Engineer: The target is the putative repressor LexA from Ligilactobacillus equi, possibly just one domain of it, and the binder is a nanobody.

Target sequence: MDYAEHVKSSVAKYLAKHLAESNMTINAMAKDMNAKGYLIRPTTLANYFNGATMVPGSNALMIADYCGTSVDELLGAYVE

Starting design: QVKLEESGGGLVQAGGSLRLSCAASERTSSMLGMAWFRQAPGAEREFVAVIIWKSGVAYYADSVKGRFTISRDNAKVTVYLQMNNLKREDTAVYFCAVLSDGSVLKRPEDYDYWGQGTQVTVSS

Predicted complex (target, then binder):
Amino acid sequence: MDYAEHVKSSVAKYLAKHLAESNMTINAMAKDMNAKGYLIRPTTLANYFNGATMVPGSNALMIADYCGTSVDELLGAYVE
Amino acid sequence: QVKLEESGGGLVQAGGSLRLSCAASERTSSMLGMAWFRQAPGAEREFVAVIIWKSGVAYYADSVKGRFTISRDNAKVTVYLQMNNLKREDTAVYFCAVLSDGSVLKRPEDYDYWGQGTQVTVSS
Repeated sequence: MDYAEHVKSSVAKYLAKHLAESNMTINAMAKDMNAKGYLIRPTTLANYFNGATMVPGSNALMIADYCGTSVDELLGAYVE
Repeated sequence: QVKLEESGGGLVQAGGSLRLSCAASERTSSMLGMAWFRQAPGAEREFVAVIIWKSGVAYYADSVKGRFTISRDNAKVTVYLQMNNLKREDTAVYFCAVLSDGSVLKRPEDYDYWGQGTQVTVSS
């Protein structure tokens, strides 16, 4: 398994699901995150959505906390 | 200006398969992905599937999960919709559209660039 590609894919998939279920754009989510004290640039969030960049651990914790999910679910720890 | 051209529609018997294509005239920096919507007579446009261009990650409407597969070819700036086990309820005009950072994935009114549509008719 390529763990880096797996993690990037899992985060991108989770963000797509979250945006779809919450009826948000990427920009709206970033704005809402910042308004609630989760500091993230819209371009950083977009890169995770695109699977373009690896999420650092601090941002994984922040995104999981914002979304109300676990880091394990966000990063795809439970592969079946 | 991005132009989208759908193809691959037609008449098929229930249980059959079709593969739709949507070719974009160019890739722009604002294009995050491509989506398929469908519209049956007398109904509103309904989200079917979306693919994120760079990652290849897909998200599907519940009604088509397990039957439809969206994919892309980056070199051709083209997305495909493989539709298997077609049902009469899948009869509609299928439209492709460009996903941008201003689009809510499932909301058709947030999409600015659409193809002209391709008809899919599923007979009993």

How does the nanobody sit?

Analyst: I number each chain sequentially, without an antibody numbering scheme. The binder's L32 in CDR1, I52 in CDR2 and L99 in CDR3 gather around the target's F49. In CDR2, K54 rests on the target's N50, and S55 makes a backbone-to-backbone hydrogen bond with it. V57 lies against a target helix at A12 and K13, and Y59 follows at K17 and A20. From CDR3, L105 meets that helix at A16 and K106 at A20, while V104 covers the target's loop residues N23 and M24. All structures and binding outcomes here come from computation, not measurement.

Engineer: What does S103G/V104I do to the binder's CDR3?

Analyst: It is predicted to improve binding greatly, and this mutant becomes the parent sequence. G103 only grazes the target's T25, as serine did, and I104 keeps valine's place on N23 and M24. Elsewhere, Y59 gains packing and a hydrogen bond with the target's E21, S55 packs against N50, and L99 leaves F49. The larger isoleucine may fill its site better, or glycine may let the loop settle, but their effects can't be separated.

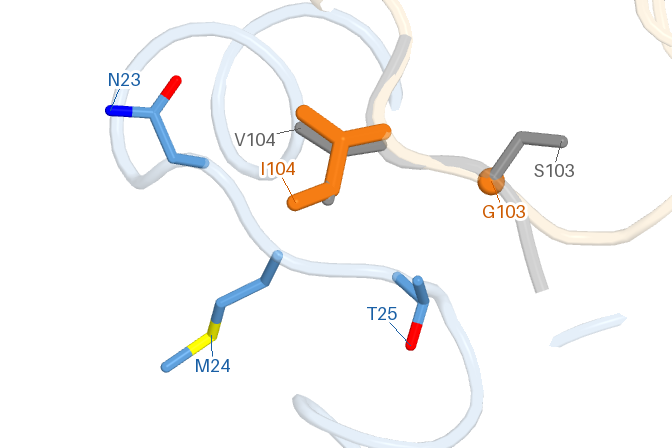
S103G/V104I beside the target's N23, M24 and T25, with old side chains gray, new ones orange and target residues blue. In every panel, a dashed line is a polar contact in that particular model; some don't hold up in repeat predictions, and the text doesn't count them.

Engineer: How does Y59E/I104Q compare with that parent?

Analyst: It ranks far lower, with no reliable pose. The parent's ring on the target's K17, A20 and E21 is gone, as is its hydrophobic cover for N23 and M24. Either loss could matter.

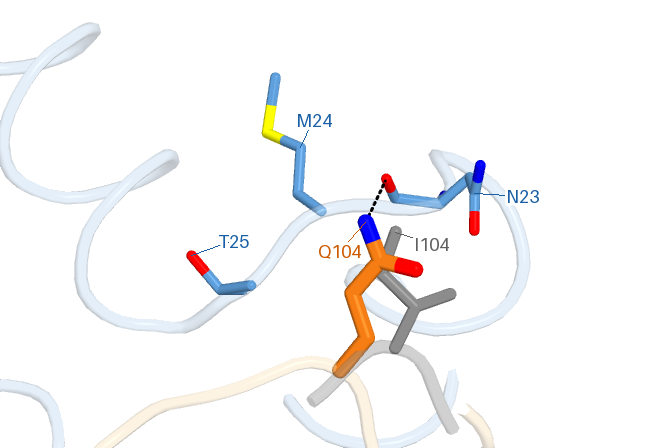
I104Q with the target's N23, M24 and T25.

Engineer: And L32R/G103D, in CDR1 and CDR3?

Analyst: Predicted binding is severely impaired, and the nanobody can't be placed with confidence. Arginine puts a charge where leucine met the target's aromatic F49, and aspartate restricts the backbone near T25. Both are plausible costs.

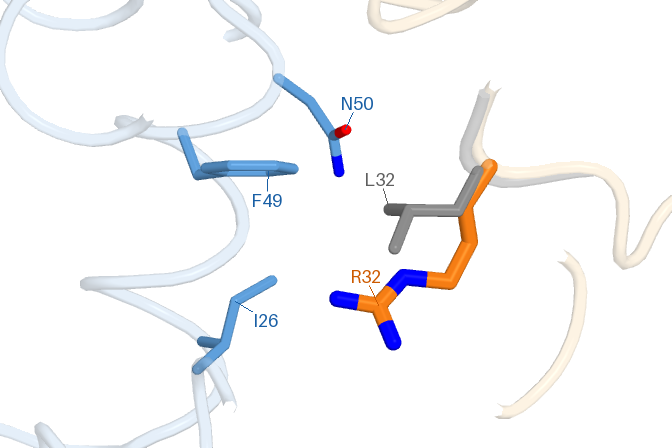
L32R near the target's I26, F49 and N50, overlaid on the parent's pose.

Engineer: What about Y59T by itself?

Analyst: That mutant ranks far below the parent and has no dependable pose. Threonine keeps a hydroxyl, but is probably too short to span the target's K17, A20 and E21 as tyrosine does.

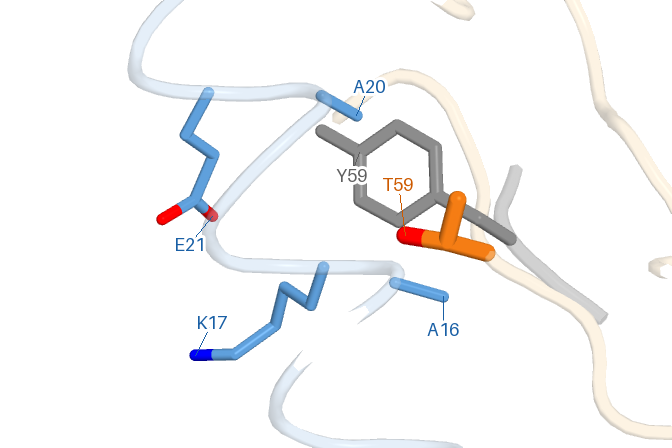
Y59T with the target's A16, K17, A20 and E21.

Engineer: What happens with I104G/L105T in CDR3?

Analyst: The pair is predicted to impair binding sharply, leaving the placement uncertain. In the parent, I104 covers the target's N23 and M24, and L105 lies on A16 and A20. Alanines leave room on a helix surface for a partner's hydrophobic side chain, so removing this much nonpolar bulk likely leaves gaps.

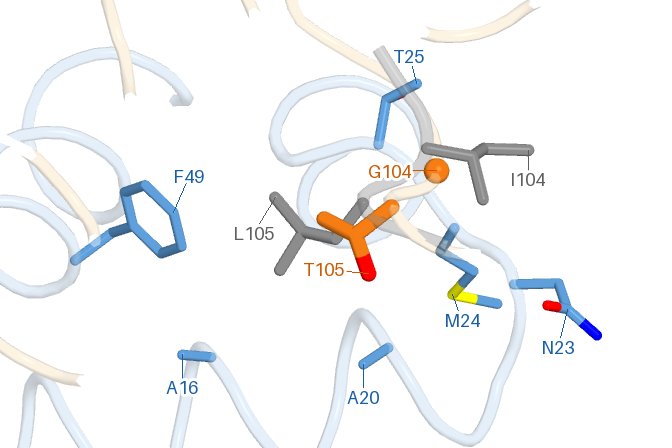
I104G/L105T overlaid on the parent's pose, with the target's A16, A20, N23, M24, T25 and F49.

Engineer: Where does K54R/K106T land?

Analyst: About level with the parent, which stays. R54 still rests on the target's N50 and T106 on A20, suggesting that neither site strictly needs lysine. L105 picks up F49, while Y59 loses its packing and hydrogen bond with E21, so those changes may offset each other.

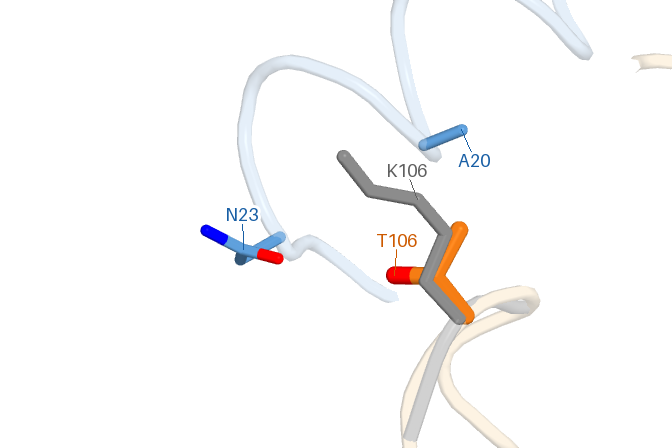
K106T with the target's A20 and N23.

Engineer: What does Y59H do?

Analyst: It ranks much lower. Histidine still packs against the target's K17 and A20, but neither touches nor hydrogen-bonds to E21. Since the previous mutant loses E21 at no net cost, that may be only part of the explanation; tyrosine's larger ring probably matters too.

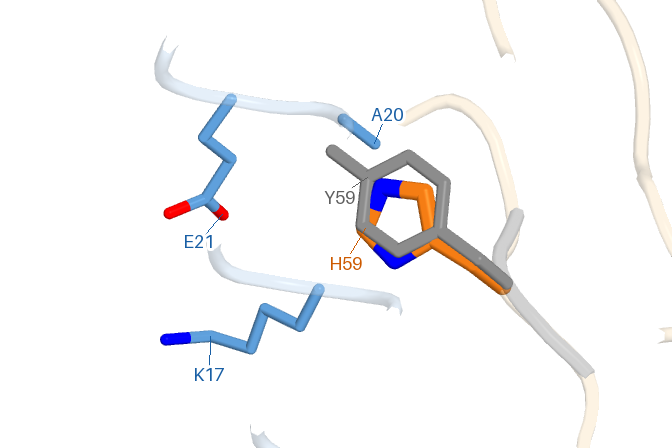
Y59H with the target's K17, A20 and E21.

Engineer: How about I52L/K54R in CDR2?

Analyst: Binding is predicted to be heavily impaired, and no convincing pose emerges. The parent uses these positions against the target's F49 and N50. K54R is tolerated alongside K106T, so suspicion falls on I52L, whose different branching may fit F49 poorly, though it isn't tested alone.

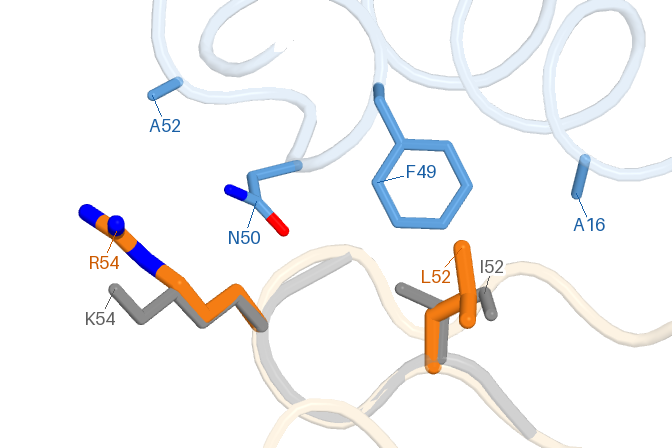
I52L/K54R overlaid on the parent's pose, near the target's A16, F49, N50 and A52.

Engineer: And Y59G?

Analyst: It ranks far lower, without a trustworthy pose. Glycine has no side chain to lay across the target's K17, A20 and E21, and it may also loosen the binder's backbone.

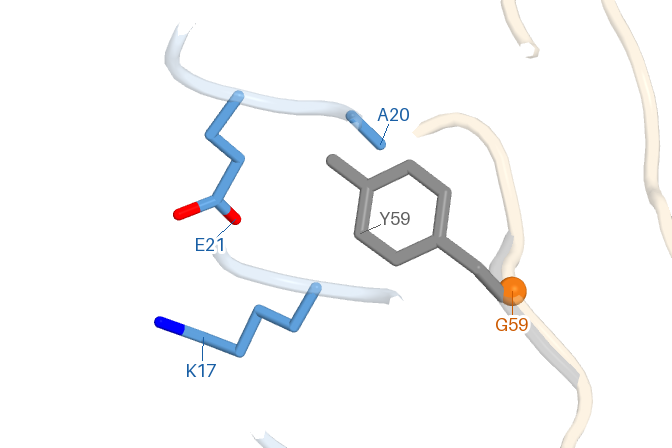
Y59G overlaid on the parent's pose, with the target's K17, A20 and E21.

Engineer: What is the result of S55I in CDR2?

Analyst: This single mutation is predicted to impair binding greatly, and the pose becomes uncertain. Serine sits against the target's N50. A bulky, branched hydrophobe may crowd that polar spot or distort the CDR2 turn.

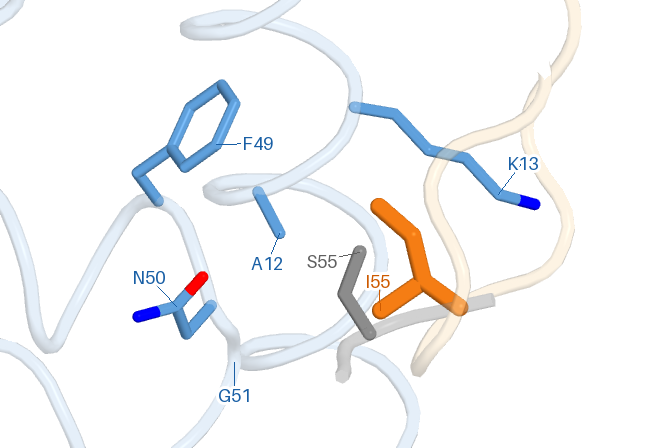
S55I with the target's A12, K13, F49, N50 and G51.

Engineer: What about K106L in CDR3?

Analyst: The ranking is essentially unchanged, so the parent keeps lysine. Leucine contacts the target's A20 just as lysine does. Together with the threonine result, this suggests a modest nonpolar contact that doesn't depend on charge.

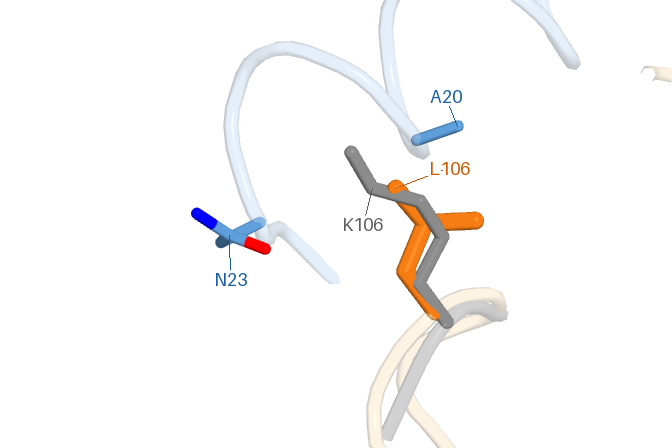
K106L with the target's A20 and N23.

Engineer: How does Y59S fare?

Analyst: Far below the parent, with no confident placement. Like threonine, serine offers a hydroxyl without the ring that covers the target's K17 and A20 and carries that hydroxyl out to E21.

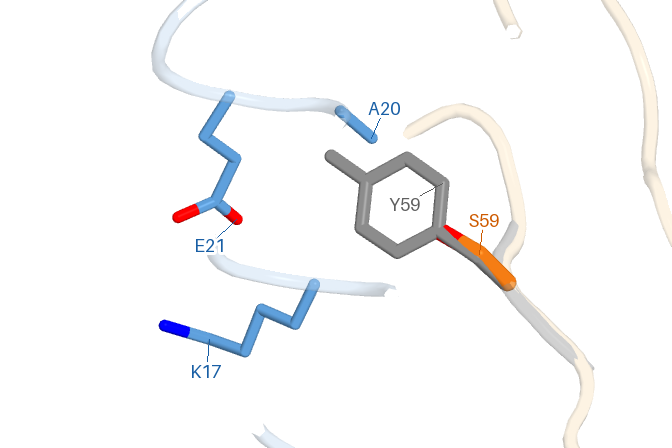
Y59S overlaid on the parent's pose, with the target's K17, A20 and E21.

Engineer: Take I52M/I104H, in CDR2 and CDR3.

Analyst: Predicted binding suffers a large impairment, and the pose is unresolved. Flexible methionine replaces the isoleucine on the target's F49, and a polar ring replaces the one on N23 and M24. Both sites may prefer a compact, branched shape, but the pair doesn't show which is responsible.

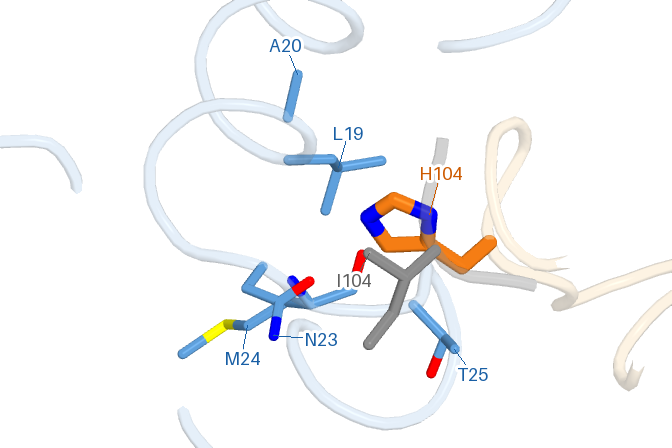
I104H with the target's L19, A20, N23, M24 and T25.

Engineer: And L32S/S55F, in CDR1 and CDR2?

Analyst: That ranks much lower and yields no reliable pose. Serine removes leucine's hydrophobic contact with the target's F49, while phenylalanine adds bulk beside N50. Crowding would agree with S55I, although L32S could contribute as well.

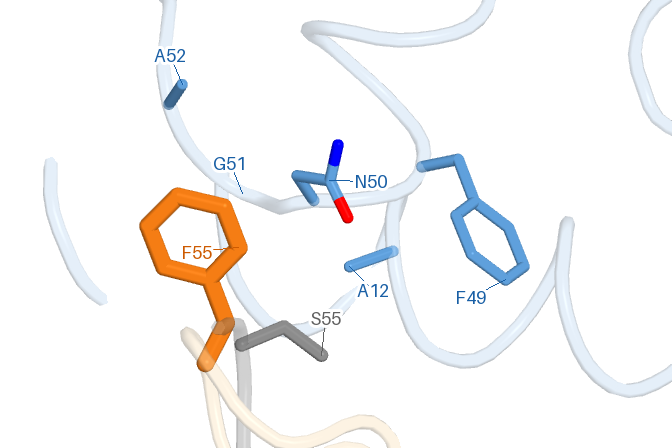
S55F overlaid on the parent's pose, with the target's A12, F49, N50, G51 and A52.

Engineer: What does G102D do in CDR3?

Analyst: It is predicted to improve binding, and this mutant becomes the parent sequence. Glycine only brushes the target's T25, whereas aspartate packs against T25 and I26 and hydrogen-bonds to the backbone of I26 and N27. Those residues begin a helix, where exposed backbone NH groups typically welcome a negative carboxylate, so aspartate probably caps it. The binder's L105 also gains contact with F49.

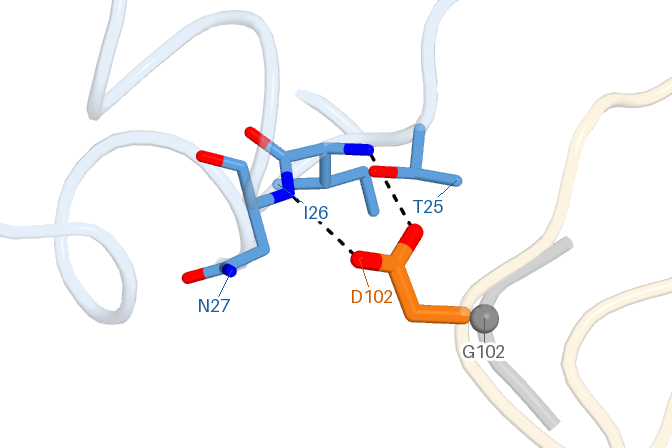
G102D with the target's T25, I26 and N27.

Engineer: From that parent, what about S55L/D102L?

Analyst: It ranks far lower, and its placement is uncertain. Leucine at 102 can't make aspartate's hydrogen bonds to the target's I26 and N27, and leucine at 55 again brings bulk to N50. This mutant alone can't apportion the loss.

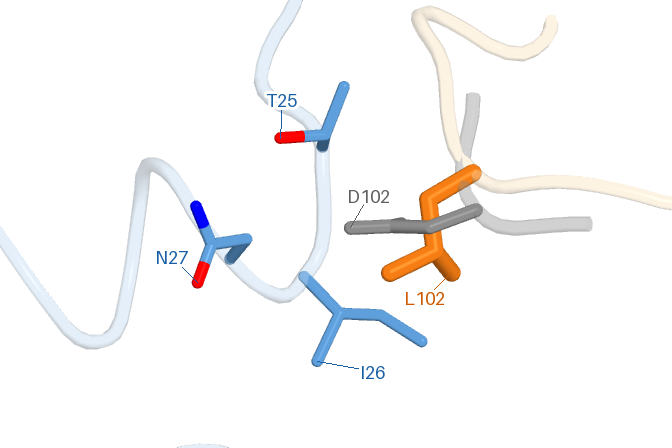
D102L overlaid on the parent's pose, with the target's T25, I26 and N27.

Engineer: And D102L by itself?

Analyst: That is predicted to impair binding greatly. Leucine only skims the target's T25, losing the packing on I26 and the backbone hydrogen bonds. Y59 also loses its hydrogen bond to E21, and L105 slips off F49. As leucine is close to aspartate in size, the site appears to reward hydrogen-bond acceptors rather than bulk.

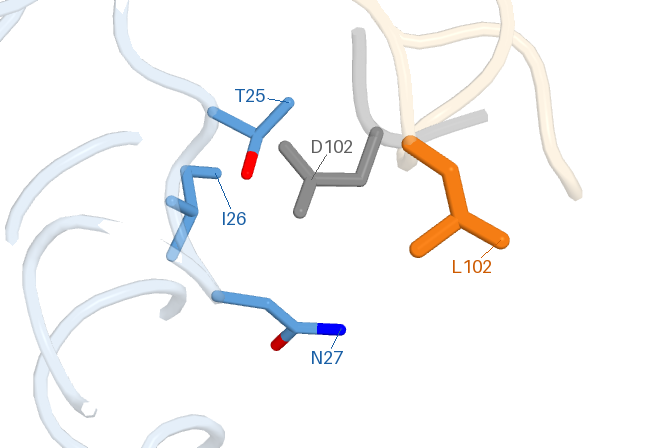
D102L with the target's T25, I26 and N27.

Engineer: What does Y59E do on its own in this parent?

Analyst: It ranks lower. Glutamate packs against the target's A16 and K17 but gives up tyrosine's contacts with A20 and E21, and L105 loses A20 too. Its charge could suit K17 while repelling E21. The drop is milder than for the other replacements at 59, but the parent differs, so that needn't make glutamate a better substitute.

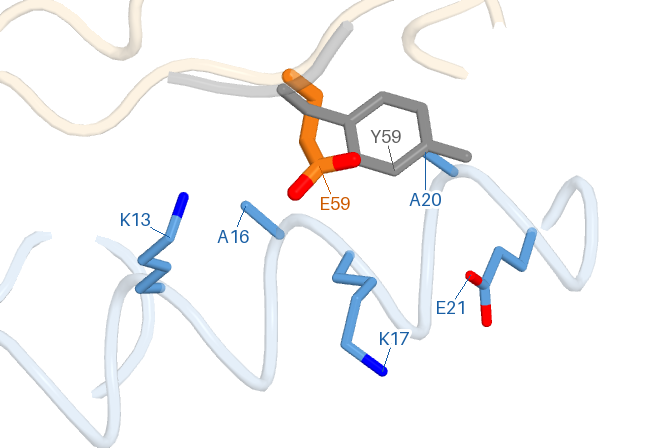
Y59E with the target's K13, A16, K17, A20 and E21.

Engineer: Which design comes out best overall?

Analyst: The one carrying G102D/S103G/V104I. It ranks far higher than the starting design, and its interface is predicted with confidence.

Final design: QVKLEESGGGLVQAGGSLRLSCAASERTSSMLGMAWFRQAPGAEREFVAVIIWKSGVAYYADSVKGRFTISRDNAKVTVYLQMNNLKREDTAVYFCAVLSDDGILKRPEDYDYWGQGTQVTVSS

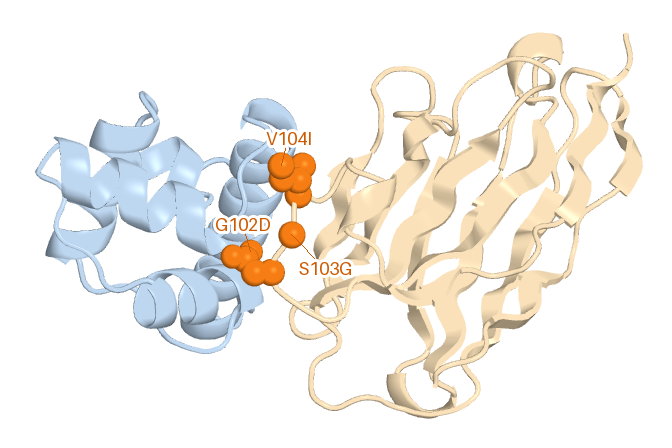
The whole final complex, with the target pale blue, the binder pale orange and side chains that differ from the start as orange spheres.

Engineer: So what does this target want from a binder?

Analyst: The predictions favor tyrosine at binder position 59, lying across the target's K17 and A20 and reaching E21, and aspartate at 102, bonding to the backbone of I26 and N27. They favor a small residue at 55, with serine preferred beside N50.

Around these, they favor hydrophobic packing: L32 and I52 on the target's F49, L105 on A16, A20 and F49, and I104 on N23 and M24, next to G103. That evidence comes from paired mutations, so the individual preferences are less certain. V57 covers A12 and K13 but is never varied. Position 106 appears permissive, and 54 accepts arginine in at least one combination.

The changes to avoid are smaller or acidic replacements for Y59, bulk at 55, a hydrophobe in place of D102 and, more tentatively, polar or differently shaped side chains in the hydrophobic patch.